# Fitting a nanobody to a DUF7693 surface

A surface that mixes greasy side chains with exposed backbone poses a double problem: a binder must cover the nonpolar groups without leaving polar ones stranded. Our target, a DUF7693 domain-containing protein from Pseudomonas, offers such a site, made of helices, loops and a little strand.

Target sequence: MTALLTARDVCQRLREAALGVLMFNRSETPADTGLVAVDIEGWRLLLDVEGGRLHHCEQCRCPDGREWHFNSRYGTDPVNLLSTWELAQIENLLKH

Starting nanobody: EVQLVESGGGLVQAGGSLRLSCVASGITLEDSPIAWYRQPPGNERDWVATIVDDEQYYADSVKGRFTVSRDNAKNTLYLQMNSLEPEDTATYYCWDIGSQIWGQGTLVTVSS

Structure prediction before any mutation:
Amino acid sequence: MTALLTARDVCQRLREAALGVLMFNRSETPADTGLVAVDIEGWRLLLDVEGGRLHHCEQCRCPDGREWHFNSRYGTDPVNLLSTWELAQIENLLKH
Amino acid sequence: EVQLVESGGGLVQAGGSLRLSCVASGITLEDSPIAWYRQPPGNERDWVATIVDDEQYYADSVKGRFTVSRDNAKNTLYLQMNSLEPEDTATYYCWDIGSQIWGQGTLVTVSS
């Protein structure tokens, strides 16, 4: 049985990218939905980015098949768990 | 423009030590998260260590053997490498995380 990813798991992955522990790669594939695809060493995230600001993480899938999906009604957004500095670092990485 | 220049690489026997330097311009290292990476021959770049403010983070493979430090007055990042092993052979890069600028690298070869 595949365990589900938690918002804290996704936040930790983003934190490690902000610290340079893991490589952060933006996909060149444009998203019509306004979501940006990001790869953090095999973890695939869809991030809601508007005007250079990161608003929320829509979903995350790790290579072992575990997934996390944003639930706007009941869910904790991993992006809201980031510190101000961590958020700014991710936004800088998304510029490239 | 951001520029990072590594130095201090060379040939060393297993068990030996080296200190690498990374001199930065265009950024203030005190305010910037900087990492050391290494690229073994024929392989991908691997994270080695990061310094953010006064916190140091290390890859498991180098903990206890490598020490990252920063001299803010010289705007220079250091990597002290002790107890070197042949598996540490790689080109070592410093990397400014925010700007995603890499240095040109310095080659470290550890002979058995």

All structures and effects here are computed by comparing predicted interfaces, and none is measured. Numbering runs sequentially along each chain, with no antibody scheme. Each variant edits the best binder so far, called the reference.

## CDR3 and its neighbours at the target loop

We begin with I97W and S99Y in CDR3. Binder I97 rests on target L19 and G20, while S99 grazes target H96. Probably, the pair leaves the binder holding the target less tightly. No reliable pose emerges. Two large rings may crowd the site, though their effects cannot be separated.

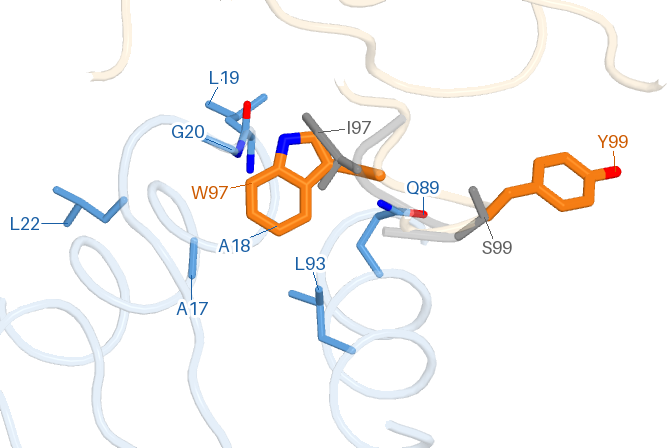
I97W and S99Y on the earlier pose near target L19, G20 and L93, with old side chains gray, new ones orange and target residues blue. Only one of the repeated predictions is pictured each time, with dashes for its possible hydrogen bonds; the text counts only contacts that most of the models share.

I97V shortens the same isoleucine by one carbon. Under this edit, predicted affinity moves upward, and the variant becomes the reference. Valine keeps target G20 but leaves L19, and binder P33 gains target Q89. A smaller branched side chain may let the loop sit closer.

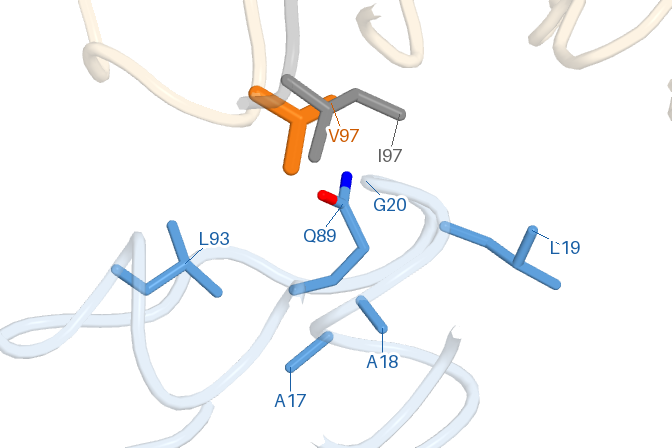
I97V near target L19 and G20.

Next come A35S, Y57D and V97P. Binder A35 skims target G20, V97 rests against it, and Y57 in CDR2 covers target L19. Incorporating all three is expected to reduce affinity sharply. The pose is uncertain; a charge beside leucine and a proline constraining CDR3 are both plausible causes.

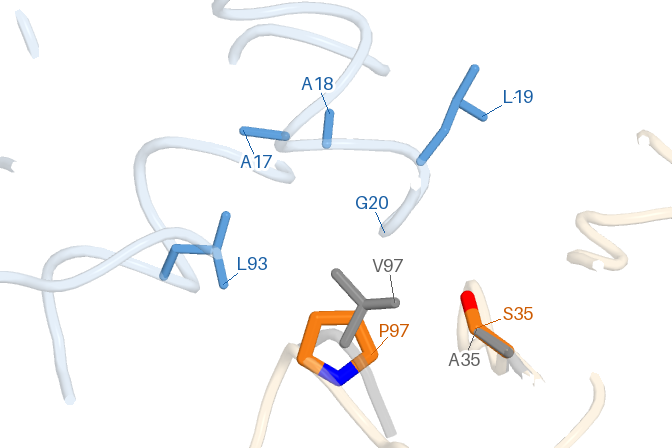
V97P and A35S on the earlier pose, near target L19 and G20.

## The CDRs around target L19 and W85

P33W, D53S and G98I alter all three CDRs. Binder P33 lies against target W85 and Q89, D53 brushes W85, and the G98 backbone hydrogen-bonds to target H96. Introduced together, they are a large setback for predicted binding. No dependable pose remains, perhaps because of the bulk added at 33 and 98.

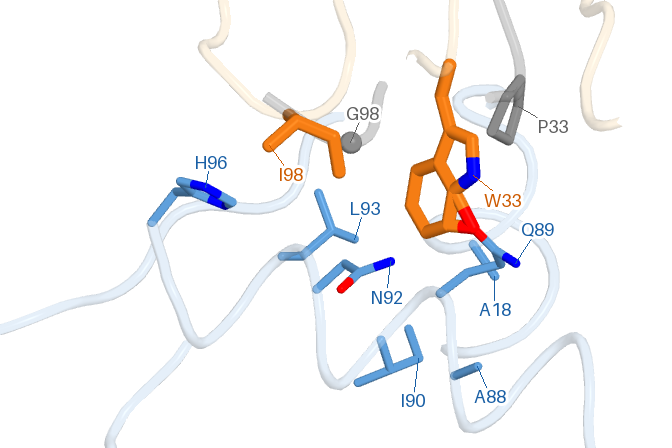
P33W and G98I near target Q89, N92 and H96.

Y57R replaces only the tyrosine covering target L19. In silico, affinity declines relative to the reference. The placement is again uncertain, but a flexible, charged arginine is probably a poorer cover for leucine than a flat ring.

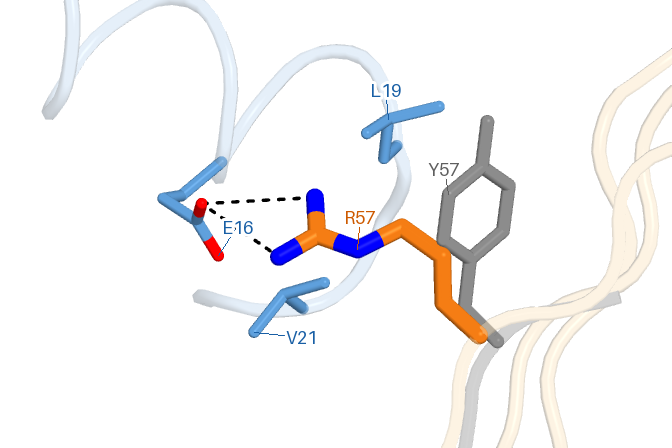
Y57R near target E16, L19 and V21.

Now consider V52H with S99N. Binder V52 touches target W85, and S99 just reaches target H96. Probably, these edits make binding much tighter, and both are carried forward. H52 contacts target L19 as well as W85, while N99 stays marginal. Binder V97 regains L19, and Q100 meets target H96. The contacts point toward the histidine ring, but the pair shares the credit.

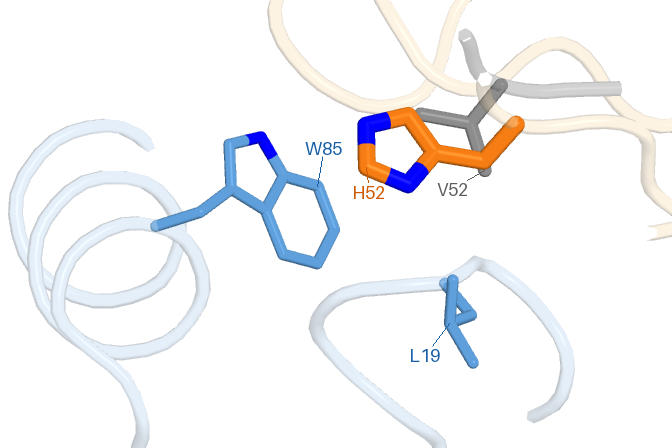
V52H near target L19 and W85.

P33A, Y57A and V97R change binder residues that touch, respectively, target W85, L19, and both L19 and G20. Under these edits, computed affinity falls steeply. With no trustworthy pose, we can only suspect that removing nonpolar cover and adding charge both hurt.

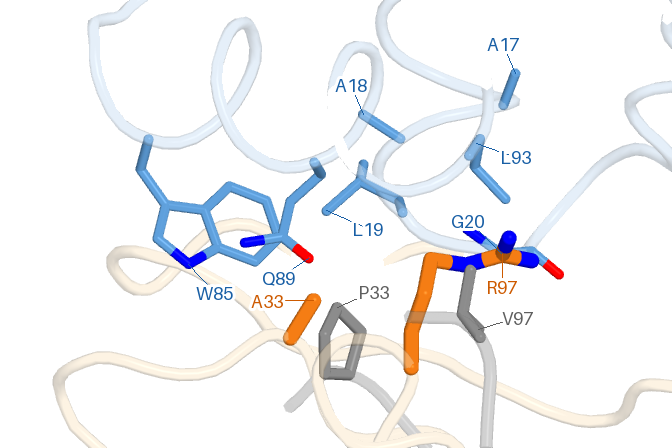
V97R and P33A near target L19, G20 and W85.

T50V swaps a hydroxyl for a methyl in CDR2. Binder T50 packs against target L19 and hydrogen-bonds to its backbone. Incorporating valine is predicted to reduce affinity. It only grazes target L19 and V21, the hydrogen bond disappears, and binder Q100 loses target H96. Since the two side chains are similar in shape, the hydroxyl probably matters.

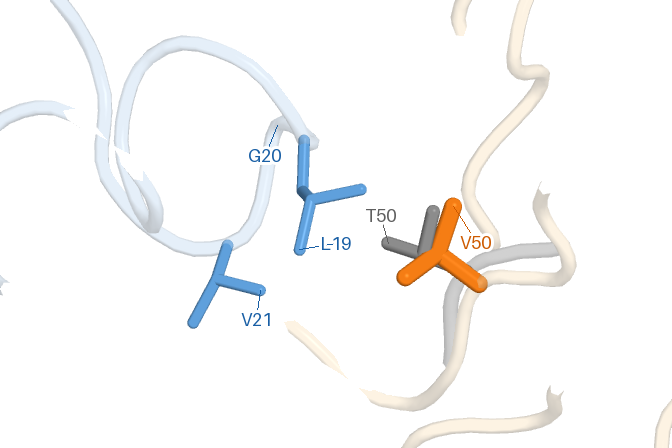
T50V near target L19, G20 and V21.

H52I replaces the ring touching target L19 and W85. In this binder, it is a setback for modelled binding. Isoleucine touches both residues too, though binder Q100 loses target H96. Histidine's flatness or polarity may suit the tryptophan better, but contacts alone do not settle this.

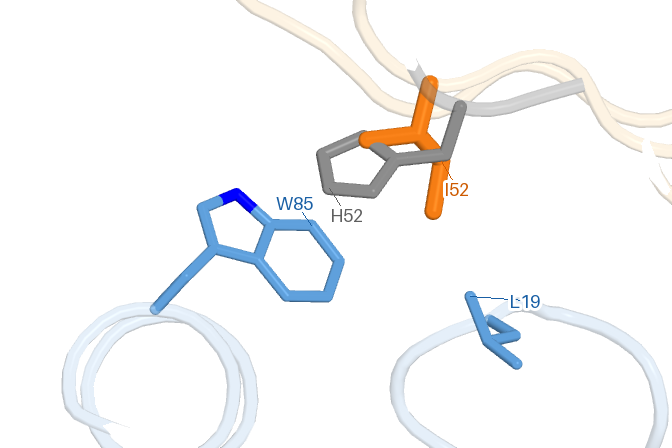
H52I near target L19 and W85.

## The helical edge and the rim of L19

G98L adds a side chain to a glycine whose backbone now hydrogen-bonds to target N92. In silico, affinity drops below that of the reference. Leucine leans on N92, but the hydrogen bond is gone. Greasy contact seems a poor trade on this polar edge.

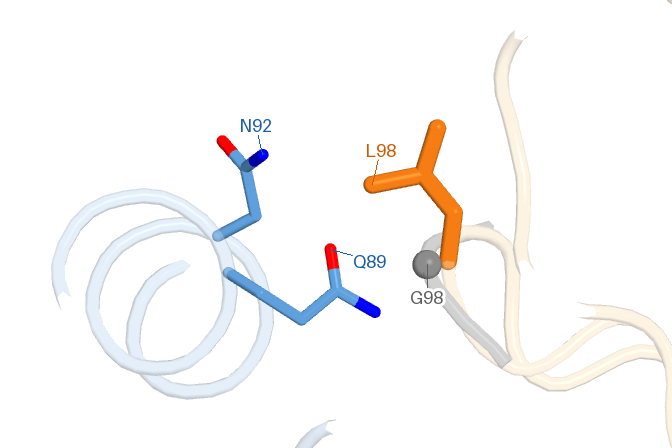
G98L near target Q89 and N92.

P33F puts an aromatic ring in CDR1, where proline meets target W85. Probably, it leaves binding much weaker. F33 touches target W85 and Q89, while binder Q100 loses target H96. The ring may be too large for the partners to settle together.

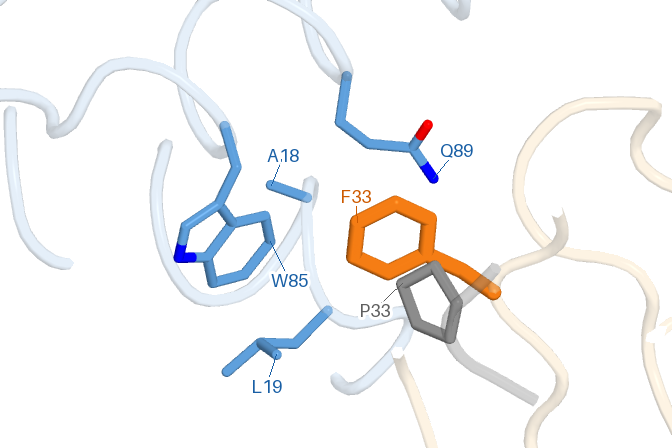
P33F near target L19, W85 and Q89.

T50P replaces the threonine bonded to the target L19 backbone. Under this edit, predicted affinity moves far downward, and no convincing pose is found. Proline lacks the hydroxyl and may also distort the binder's strand.

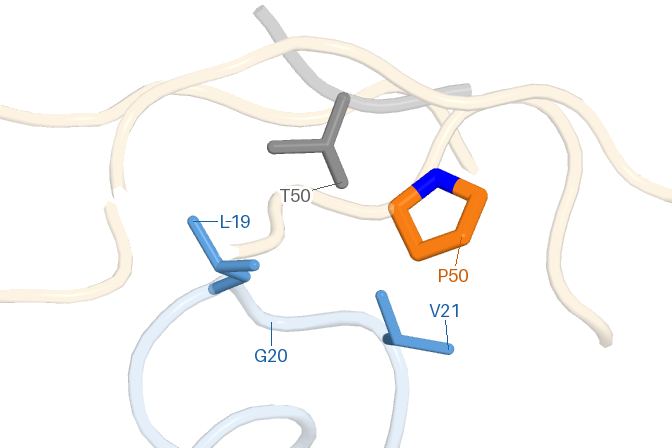
T50P on the earlier pose, near target L19, G20 and V21.

P33V offers a branched side chain in place of the proline on target W85. Incorporating it is expected to boost affinity, so it joins the reference. V33 reaches target L19, W85 and Q89. Valine apparently fills this space without the crowding suspected for phenylalanine.

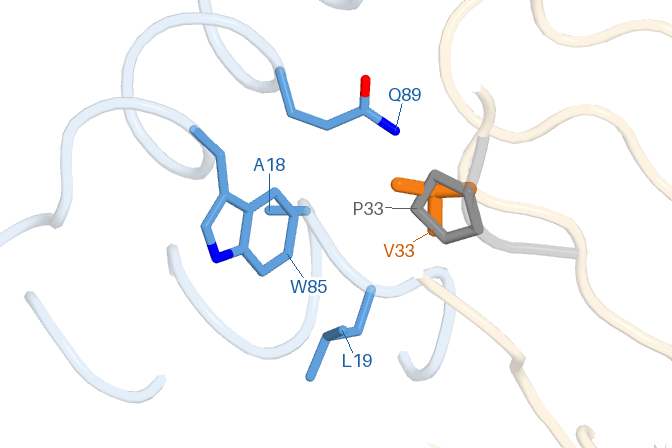
P33V near target L19, W85 and Q89.

T50Y exchanges the threonine on target L19 for a much longer hydroxyl-bearing residue. Introduced here, it is a setback for predicted binding. The nanobody docks differently, with Y50 against target L19, W85 and E86 and hydrogen-bonded to S83 and E86. The backbone bond to L19 is lost, suggesting that a hydroxyl helps only at the proper reach.

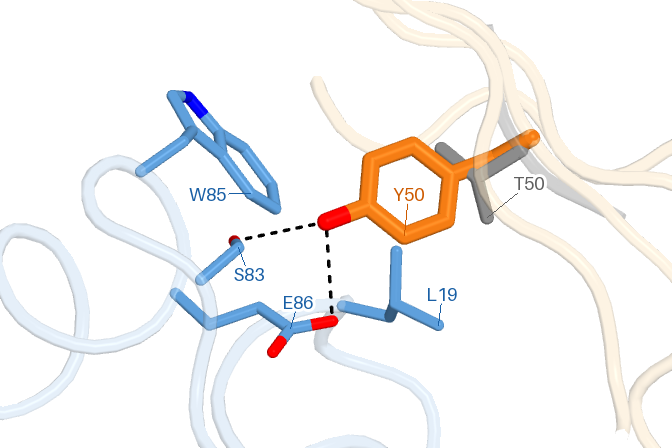
T50Y, with the old binder laid onto the new pose, near target L19, S83, W85 and E86.

S32H, D53E and G98N come together. Binder S32 and D53 have no steady target contact, and G98 here only skims target Q89, N92, L93 and H96. In silico, affinity improves over the reference, and all three are kept. N98 hydrogen-bonds to Q89 and, through its backbone, to N92. Binder Q100 gains a bond to the target F24 backbone, while V97 leaves target L19. H32 and E53 still lack steady contacts, so the asparagine is the likeliest contributor, though it is not isolated.

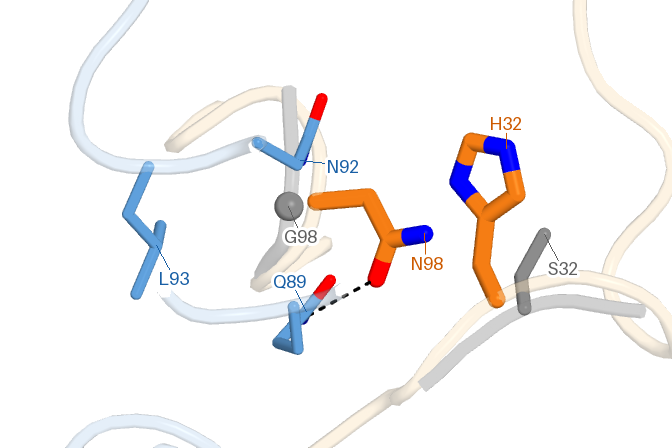
G98N and S32H, with target Q89, N92 and L93.

V33L, T50N and N98A alter the valine on target L19 and W85, the threonine on L19, and the asparagine bonded to Q89 and N92. Probably, they leave the binder holding far less tightly. L33 keeps both contacts and N50 keeps the backbone bond without the packing, but A98 loses both hydrogen bonds. Binder H52 gains target L19 and W95 gains G20, while Y57 loses L19 and Q100 its bond to F24. The missing hydrogen bonds may explain the fall, but no single edit can be blamed.

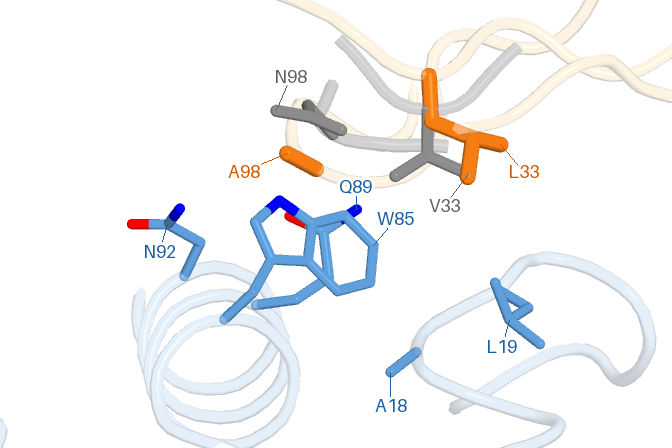
V33L and N98A near target L19, W85, Q89 and N92.

## The whole interface

The best design carries S32H, P33V, V52H, D53E, I97V, G98N and S99N. Its modelled interface is confident, and its predicted binding is far better than at the start.

Final nanobody: EVQLVESGGGLVQAGGSLRLSCVASGITLEDHVIAWYRQPPGNERDWVATIHEDEQYYADSVKGRFTVSRDNAKNTLYLQMNSLEPEDTATYYCWDVNNQIWGQGTLVTVSS

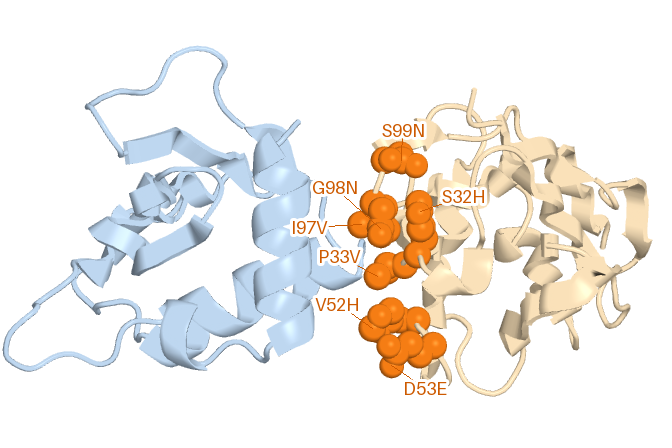
The final complex, with the target pale blue, the binder pale orange and the changed side chains as orange spheres.

The predictions favor a close nonpolar fit around target L19, G20 and W85: compact valines at binder positions 33 and 97, histidine at 52 and tyrosine at 57. They also favor polar partners for polar groups, with binder T50 on the target L19 backbone and, less certainly, N98 beside target Q89 and N92.

Several binder residues carry the interface without being tested by edits. Y37 bonds to the backbone of target G20 and V21, W47 covers V21, and Y37, W95 and W102 surround target M23. Binder Q100 reaches target F24 and L93.

In the binder, the predictions argue against a large ring at 33, arginine at 57, leucine at 98, and valine, proline or tyrosine at 50. Bulk, charge or proline at 97 also looks unpromising, although those edits appear only in combination with others.